Client: The target is the HTH tetR-type domain-containing protein from Bacillales, and its sequence, possibly one domain of the full protein, is: MSPREDQQSRKQHILEAAAVLFAERGYYKTTTADVARAVGVTQPYVFHFFKSKEELYLAVLEQASKQIYYAFESVEARPEELKESLGLAFAKLLETHRNEILLVMMSYAIPEPAVREFTRQCFDVVYDRLKARFEQAGFPNPGNEASAFIGTGLVISLSESVGLSKLLPWC
The binder is an 81-residue minibinder, and its starting sequence is: NDDDDDEDDRERRRRKIASFFNGETFAEYFRDNDALPDLIRELDEELADEDLTEEERKELEQKRAQVKTVYAFAQLLYQQQ

Predicted complex (target, then binder):
């Protein structure tokens, strides 16, 4: 393993531990010292990769937003199956990357300017891409379809984050 | 065996999630469901606790904002029908 690949693996391990702690304790109750302790490294070691809690949190969000984007990009479906196929891709991410996905989906409520701006950009990119896909598939109101799709994802994410299963129609 | 049952359960959940995106307007589901208003009231009660730390208060305020946003979004989509 090359030094670059080894460093990237260590950075990824920090990101994974951070996602767990941020999801369990929240943004405000989590510190970089907590993350260092969870990984079994020193806080200066974490600081080598991330200069602040905010930078660490944004890195977790950035990775999660890319996972959603690429998962949706790999969906190939006929128009009548498109929404369900995109939904299946999201459901799969909730199984494999639950903490990261829930964090990016629910971070719009964090008021710090950098987090708010990054979260806005994440939703803006996903909205524009969904709208374009629905337009190309021939939906008459692709903006409304994109909004409804995102809203459904928000309900699912909220239900998962707070453990309120009655928000979902099959419960 | 347990592995087969676990995969069957995950597949059923994935299909239910996927069909939610496809089958039903978001707003109609919440029209007769008080879950979100009830959750907002519960969070307001928790926020009244004078013994909250600043971090605890901020986490509860974030959660309340999350719930209010979802509720407002559902109401907006309902009005578009």
């Amino acid at each position: 393993m090359s030094p670059r690949e080894d460093q990237q693996s260590r950075k990824q391990h920090i990101l994974e531990a951070a996602a767990v702690l941020f999801a369990e304790r929240g943004y405000y109750k989590t510190t970089t010292a907590d993350v260092a302790r969870a990984v079994g490294v020193t806080q200066p070691y974490v600081f080598h990769f991330f200069k602040s809690k905010e930078e660490l949190y944004l890195a977790v969000l950035e990775q999660a937003s890319k996972q959603i984007y690429y998962a949706f990009e790999s969906v190939e479906a006929r128009p009548e199956e498109l929404k369900e196929s995109l939904g299946l891709a999201f459901a799969k991410l909730l199984e494999t990357h639950r903490n990261e996905i829930l964090l990016v989906m629910m971070s719009y409520a964090i008021p710090e300017p950098a987090v708010r701006e990054f979260t806005r950009q994440c939703f803006d990119v996903v909205y524009d891409r969904l709208k374009a896909r629905f337009e190309q598939a021939g939906f008459p109101n692709p903006g409304n379809e994109a909004s409804a799709f995102i809203g459904t994802g928000l309900v699912i994410s909220l239900s998962e984050s707070v453990g309120l299963s009655k928000l979902l129609p099959w419960c | 065996n347990d592995d087969d049952d676990d995969e069957d359960d995950r597949e059923r959940r994935r299909r239910k999630i996927a069909s939610f995106f496809n089958g039903e307007t978001f707003a109609e589901y919440f029209r007769d469901n008080d879950a979100l208003p009830d959750l907002i009231r519960e969070l307001d009660e928790e926020l009244a606790d004078e013994d909250l730390t600043e971090e605890e208060r901020k986490e509860l305020e974030q959660k309340r904002a999350q719930v209010k946003t979802v509720y407002a979004f559902a109401q907006l989509l309902y009005q578009q029908q």
Where on the target does it sit?

Consultant: Mostly against target helices, with some loops at the edges. One region is largely greasy, running from Phe149 to Leu158 and on to Leu167, Pro169 and Trp170. Another is the loop at Tyr27, Tyr28 and Lys29, and the acidic residues Glu84, Glu95 and Glu160 add charge. The binder meets these with helices 1, 2 and 4 and a little of helix 3. Everything here, structures and effects on binding alike, is computed; nothing has been measured.

Client: The first step is p.Phe21Tyr/p.Glu55Leu, in helices 1 and 4. What does the pair do?

Consultant: It is predicted to weaken binding, so the parent stays as it is. Phe21 sits among target Gly87, Phe90, Phe149, Thr152 and Ile156. Tyr21 keeps those neighbors and its side chain adds a hydrogen bond to the backbone of Gly153. Leu55 keeps Tyr28 but loses Lys29, perhaps because it gives up the negative charge that suits a lysine. The two effects can't be separated.

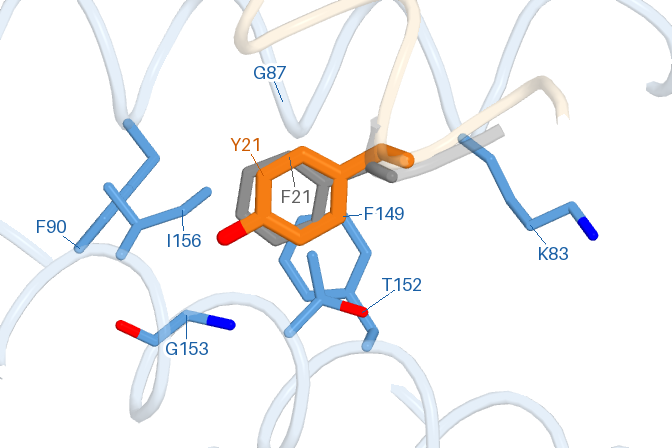
Binder p.Phe21Tyr near target Gly87, Phe90, Phe149 and Gly153, with the old side chain gray, the new one orange and the target blue. Here and below, any dashes link polar atoms that lie close in one sampled model; the text follows the consensus of the predictions, so the two can differ.

Client: Next, on the same parent, p.Arg13Phe/p.Phe20Leu/p.Phe21Leu, all in helix 1?

Consultant: The set is predicted to be neutral, and the parent is kept. Arg13 gives up its salt bridge with target Glu160, and Phe13 rests against Leu94 and Glu160 instead. Leu20 loses Thr152 but stays by Ile156, Pro169 and Trp170, while Leu21 keeps most of its pocket. Leucine is still large and greasy, which probably helps it stand in for phenylalanine here.

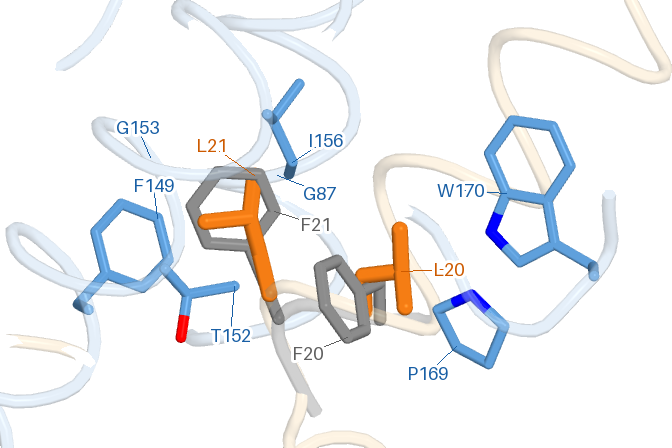
Binder p.Phe21Leu and p.Phe20Leu near target Phe149, Thr152, Ile156 and Trp170.

Client: What about p.Ala18His/p.Val70Phe/p.Gln80Thr?

Consultant: This step is predicted to diminish binding severely, and the parent is unchanged. Ala18 lies against target Glu84 and Leu88, Val70 against Leu154, Val155 and Leu158, and Gln80 only grazes Asn144. With all three replaced, the model no longer places the binder reliably, so there are no new contacts to read. Phe70 may be too bulky for a spot that holds valine, but His18 could be at fault as well.

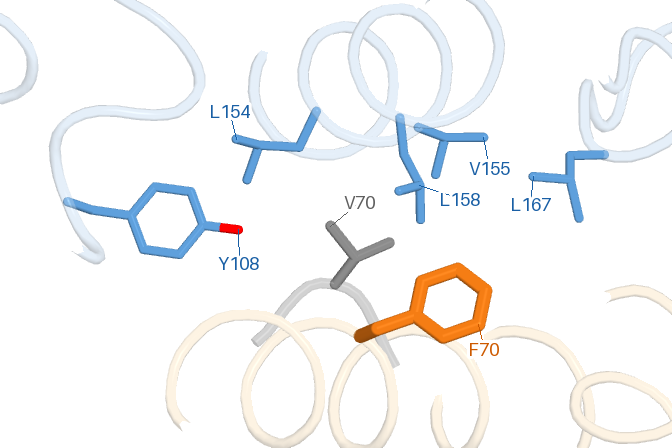
Binder p.Val70Phe near target Leu154, Val155 and Leu158.

Client: And p.Lys58Ile/p.Val70Arg, both in helix 4?

Consultant: Binding is again expected to be hurt badly, and the parent stands. Lys58 lies along target Tyr28, and Val70 is in the same greasy patch as before. The binder's position is once more uncertain. A likely reason is that Arg70 brings a charge among leucines and a valine, though this step alone can't clear Ile58.

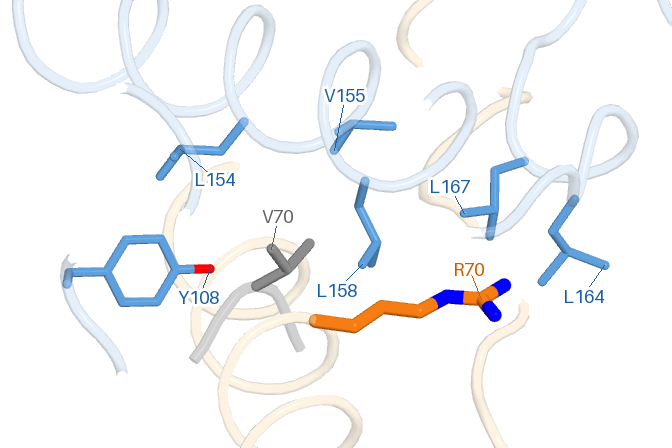
Binder p.Val70Arg, laid onto the earlier design's pose, near target Leu154, Val155 and Leu158.

Client: Now helix 1 again: p.Arg10Pro/p.Ile17Arg/p.Ser19Pro?

Consultant: The set is predicted to be strongly deleterious, and the parent remains. Arg10 lies by target Glu95, Ile17 fits against Ala91 and Trp170, and Ser19 makes only a slight contact with Glu84. None of the three can be placed confidently afterward. Proline disrupts helices, so two of them in helix 1 probably disturb its shape, and that hides whatever Arg17 does by itself.

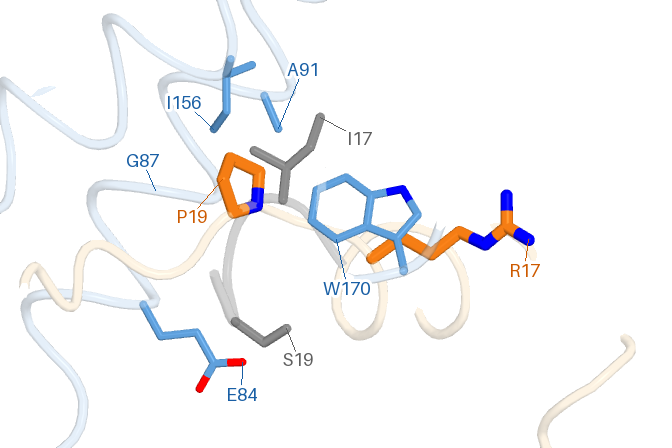
Binder p.Ile17Arg and p.Ser19Pro, laid onto the earlier design's pose, near target Glu84, Ala91 and Trp170.

Client: How does p.Arg15Leu/p.Ile17Val fare?

Consultant: It is predicted to be neutral, so the parent carries on. Arg15 has no lasting contact with the target, and Leu15 gains only a faint one with Glu84. Val17 keeps both of isoleucine's neighbors, Ala91 and Trp170. The two side chains are similar in shape and greasiness, which fits the lack of change.

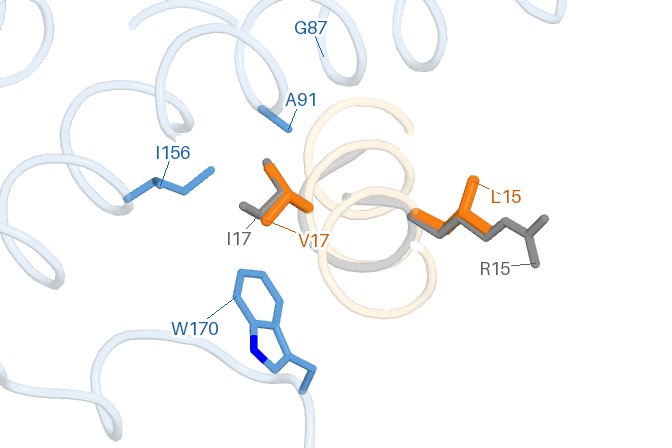
Binder p.Ile17Val and p.Arg15Leu near target Ala91, Ile156 and Trp170.

Client: The next set is spread out: p.Ser19Phe/p.Leu39Asn/p.Glu59Lys?

Consultant: It is predicted to weaken binding by a large margin, and the parent is retained. Glu59 is the busiest of the three. It lies by target Gly26, Tyr28 and Lys29, and its side chain hydrogen-bonds to the backbone of Tyr27, Tyr28 and Lys29. Ser19 and Leu39 touch the target only lightly. The replaced binder has no dependable position. Lys59 would put a positive charge beside Lys29, a plausible cause, but the other two replacements aren't ruled out.

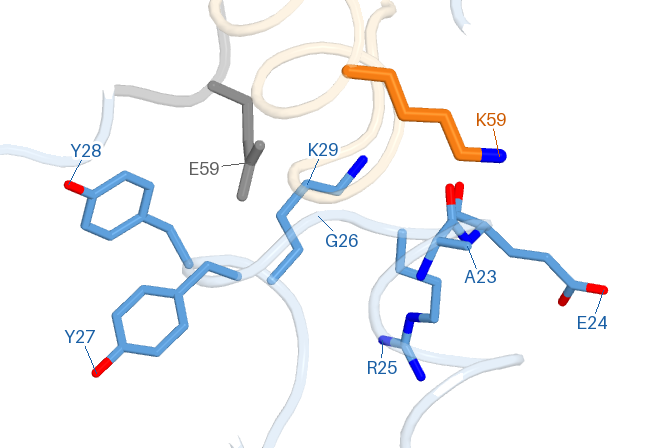
Binder p.Glu59Lys, laid onto the earlier design's pose, near target Gly26, Tyr27, Tyr28 and Lys29.

Client: What do the predictions say of p.Arg14Ala/p.Phe20Asn/p.Phe21Val?

Consultant: They expect it to hurt binding, and the parent keeps its place. Arg14 forms a salt bridge with target Glu95; Ala14 can't, and only brushes Leu88 and Ala91. Asn20 is left with Trp170 alone, and Val21 loses Phe90, Gly153 and Ile156. Lost charge pairing and lost greasy surface could both contribute, in shares that can't be told apart.

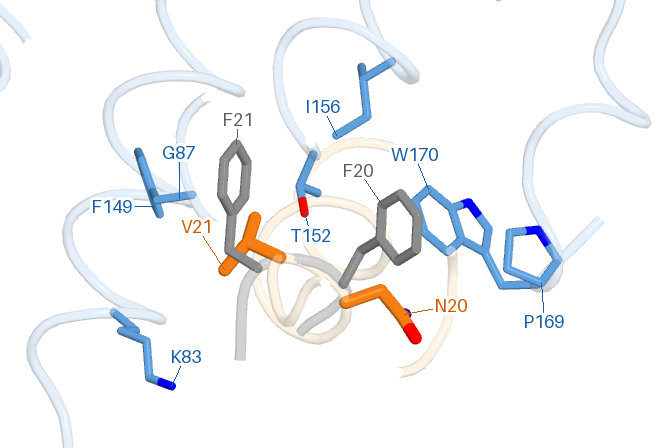
Binder p.Phe21Val and p.Phe20Asn near target Gly87, Phe149, Thr152 and Trp170.

Client: Then p.Lys16Ala/p.Lys58Ile/p.Gln66Met?

Consultant: Neutral, by prediction, so the parent doesn't change. Ala16 still meets target Trp170, and Ile58 still meets Tyr28. Met66 loses the side-chain hydrogen bond to the backbone of Met106 but stays against Met106, Tyr108 and Ala109, and position 66 keeps its own backbone hydrogen bond to Tyr108. That may be why the swap is tolerated. Ile58 is acceptable in this company, which shifts suspicion for the earlier failure toward Arg70.

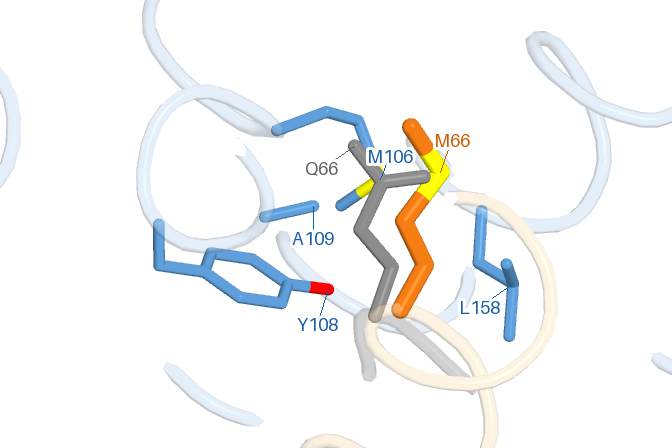
Binder p.Gln66Met near target Met106, Tyr108 and Ala109.

Client: A single replacement now, p.Ala35Ile in helix 3?

Consultant: This one is predicted to strengthen binding, and it becomes the new parent. Ala35 touches target Lys166, and so does Ile35. With nothing else altered, the gain belongs to this replacement. The list of neighbors is the same, so the contacts don't fully explain it; a larger greasy side chain probably covers more surface there.

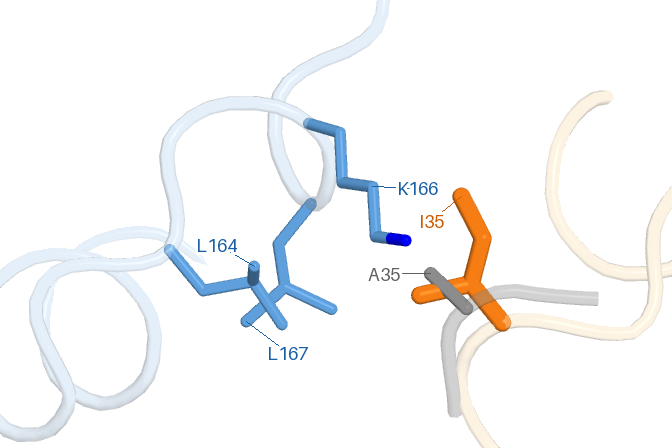
Binder p.Ala35Ile near target Leu164, Lys166 and Leu167.

Client: With Ile35 in place, what does p.Lys16Arg/p.Thr25Asn do?

Consultant: The pair is predicted to be beneficial, and both replacements join the parent. Arg16 sits against target Trp170 as Lys16 did, and it keeps the positive charge. Arginine's flat end group often suits an aromatic ring, a possible reason for the gain. Residue 25 is in a loop and has no lasting target contact before or after, so its share is unknown.

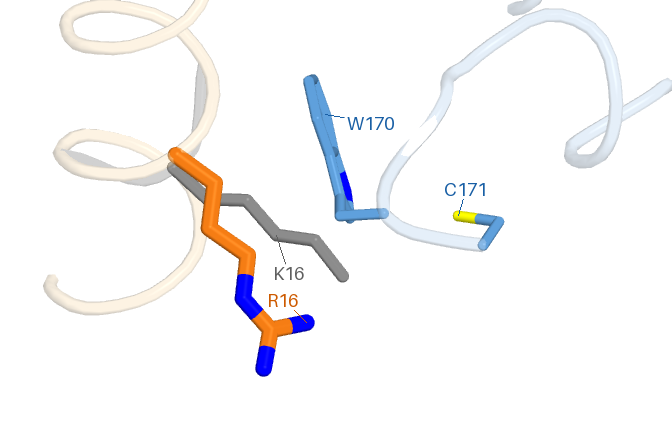
Binder p.Lys16Arg near target Trp170 and Cys171.

Client: From that parent, p.Arg16Tyr/p.Phe73Gln?

Consultant: A large loss of binding is predicted, and the parent is kept. Tyr16 actually gains neighbors, reaching target Leu168 and Pro169 as well as Trp170, with a side-chain hydrogen bond to the backbone of Pro169. Phe73 fills a greasy spot by Ser147, Ile150, Gly151 and Leu154, where Gln73 has only faint contact. Polar glutamine is the likelier culprit, but the pair isn't split.

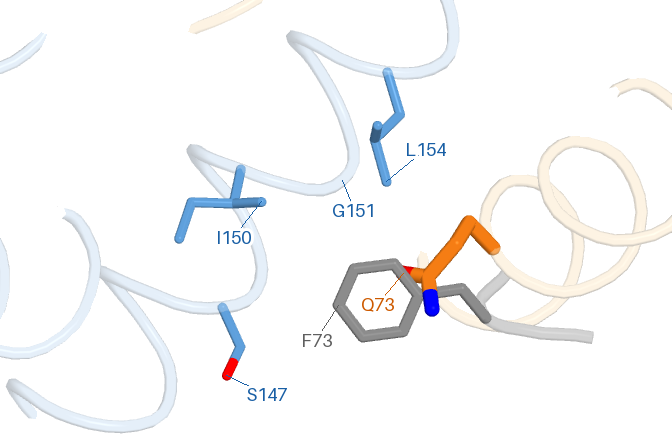
Binder p.Phe73Gln near target Ser147, Ile150, Gly151 and Leu154.

Client: And p.Arg16Val/p.Ile35Leu?

Consultant: It is expected to hurt binding greatly, and the parent holds. Val16 still meets target Trp170, and Leu35 still meets Lys166 and Leu167. Nearby, Arg14 no longer lies along Glu95 and Phe20 loses Thr152. Those are small shifts for so big a drop, so the contacts leave much of it unexplained.

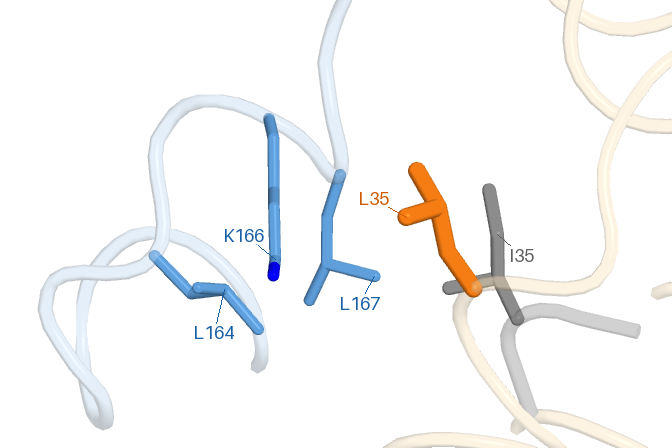
Binder p.Ile35Leu near target Leu164, Lys166 and Leu167.

Client: What of p.Ala18Thr/p.Phe21Tyr/p.Phe73Met?

Consultant: The trio is predicted to be deleterious, and the parent goes on unchanged. Thr18 keeps target Glu84 and Leu88. Tyr21 loses Phe90 and Gly153, this time without the hydrogen bond seen earlier, and Met73 loses Ile150 and Leu154. Reduced greasy contact at 21 and 73 is a reasonable explanation, with no way to divide it between them.

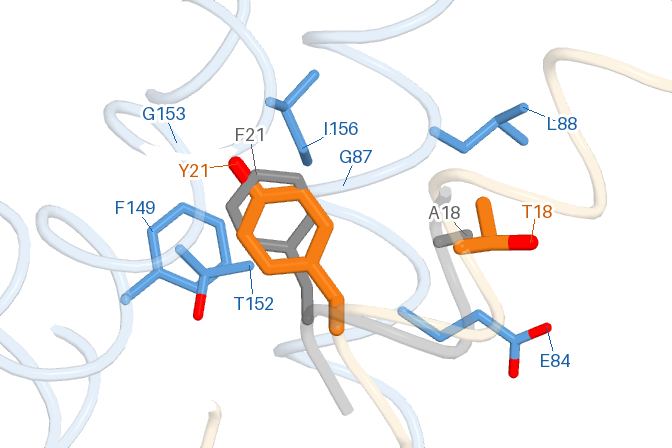
Binder p.Phe21Tyr and p.Ala18Thr near target Glu84, Gly87, Phe149 and Ile156.

Client: Next comes p.Arg16Val/p.Ala18Gln/p.Glu55Leu?

Consultant: Binding is predicted to diminish sharply, and the parent stays. All three new side chains keep their predecessors' neighbors: Trp170 for residue 16, Glu84 and Leu88 for 18, Tyr28 and Lys29 for 55. Two charges vanish, however, and Ile17 loses Trp170. Lost charge may matter, but the direct contacts don't show which replacement does the harm.

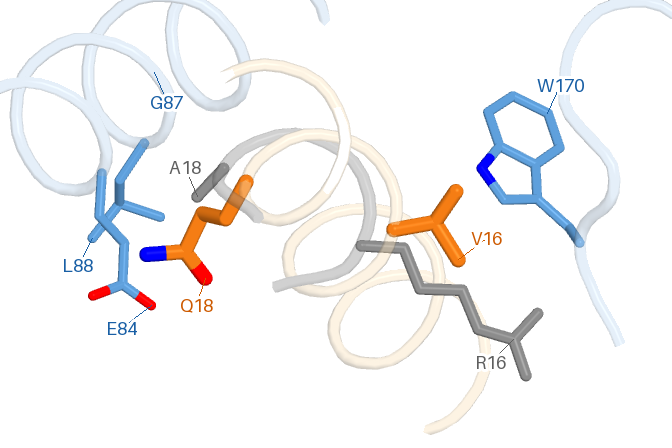
Binder p.Ala18Gln and p.Arg16Val near target Glu84, Leu88 and Trp170.

Client: How about p.Tyr29Phe/p.Glu59Ala, in helices 2 and 4?

Consultant: The outlook is a severe weakening of predicted binding, so the parent is untouched. The side chain of Tyr29 hydrogen-bonds to the backbone of target Lys166, and Phe29 lacks the hydroxyl to do so; it keeps only Pro169. Ala59 loses every hydrogen bond to the Tyr27 to Lys29 loop and just grazes Tyr28. Lost polar contacts fit the result, though either replacement could dominate.

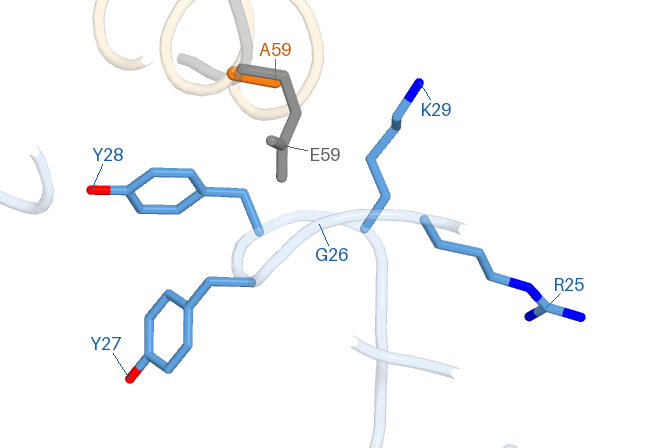
Binder p.Glu59Ala near target Gly26, Tyr27, Tyr28 and Lys29.

Client: Then p.Arg13Tyr/p.Glu56Asp/p.Leu76Tyr?

Consultant: This step is predicted to boost binding, and all three replacements enter the parent. Arg13 has a salt bridge with target Glu160; Tyr13 trades it for a hydrogen bond and closer packing against the same residue. Asp56 forms a salt bridge with Lys29 that Glu56 doesn't make. Residue 76 has no lasting contact either way. The new contacts at 13 and 56 may both help, but their shares are unknown.

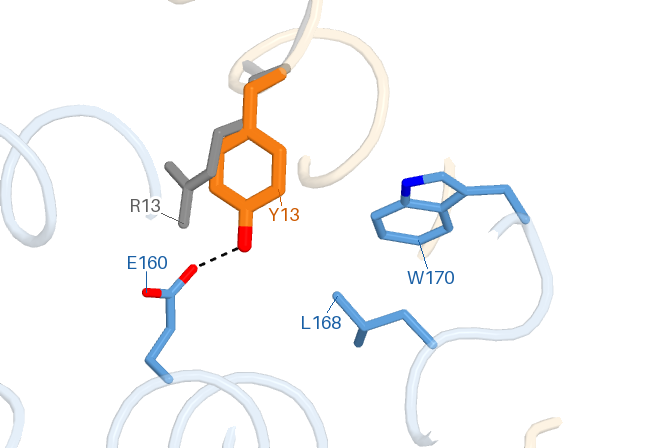
Binder p.Arg13Tyr near target Glu160, Leu168 and Trp170.

Client: On that parent, p.Asp9Glu/p.Tyr13Arg/p.Asp32Ala?

Consultant: It is predicted to be highly deleterious, and the parent stands. Arg13, the original residue, doesn't recover its salt bridge here and has no lasting target contact, so Tyr13's hold on Glu160 is gone. Residues 9 and 32 don't meet the target before or after. Losing the Glu160 contact probably contributes, but it may not account for the whole drop.

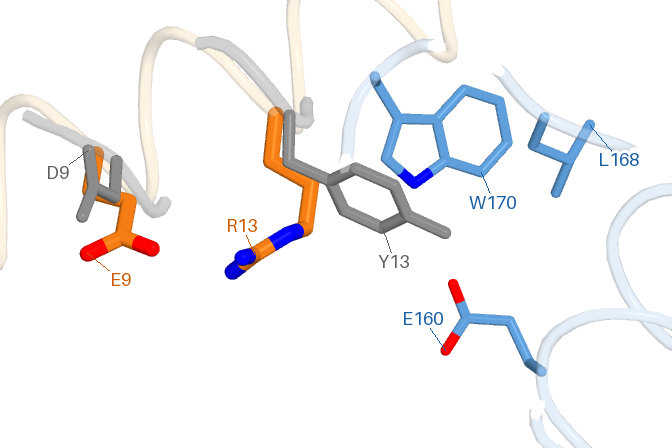
Binder p.Tyr13Arg and p.Asp9Glu near target Glu160, Leu168 and Trp170.

Client: Which design is the best overall, then?

Consultant: The last parent, which is the start plus p.Arg13Tyr, p.Lys16Arg, p.Thr25Asn, p.Ala35Ile, p.Glu56Asp and p.Leu76Tyr. It is predicted to bind far more strongly than the start. Its sequence is: NDDDDDEDDRERYRRRIASFFNGENFAEYFRDNDILPDLIRELDEELADEDLTEEDRKELEQKRAQVKTVYAFAQYLYQQQ

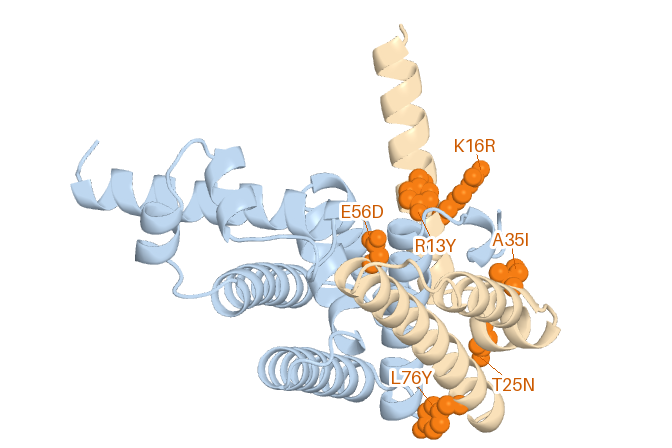
The whole final complex, with the target pale blue, the binder pale orange and the side chains that differ from the start shown as orange spheres.

Client: What does this target want from a binder?

Consultant: The predictions favor a greasy core with charged and polar contacts around it. Positions 20 and 21 want large greasy side chains: phenylalanine is kept, leucine passes in a neutral set, and the sets with asparagine, valine or tyrosine there do worse. Position 73 seems to want phenylalanine, and 70 a modest greasy residue such as valine. Position 17 takes isoleucine or valine. At 35, isoleucine beats alanine, the one effect isolated here.

Around that core, Glu59 and Tyr29 appear valuable for their hydrogen bonds to the target's backbone, and Asp56 for pairing with Lys29. Arg14 suits Glu95, and Tyr13 suits Glu160. Arginine is favored at 16 against Trp170, although alanine passes there in the original design. Positions 58 and 66 look more forgiving.

What to avoid, on the same predictions, is proline within helix 1, charge in the greasy patch at 70, a positive charge at 59 beside Lys29, and anything other than alanine at 18, since every set that replaces it loses. Most of these lessons come from replacements made together, so they are leads to test one at a time.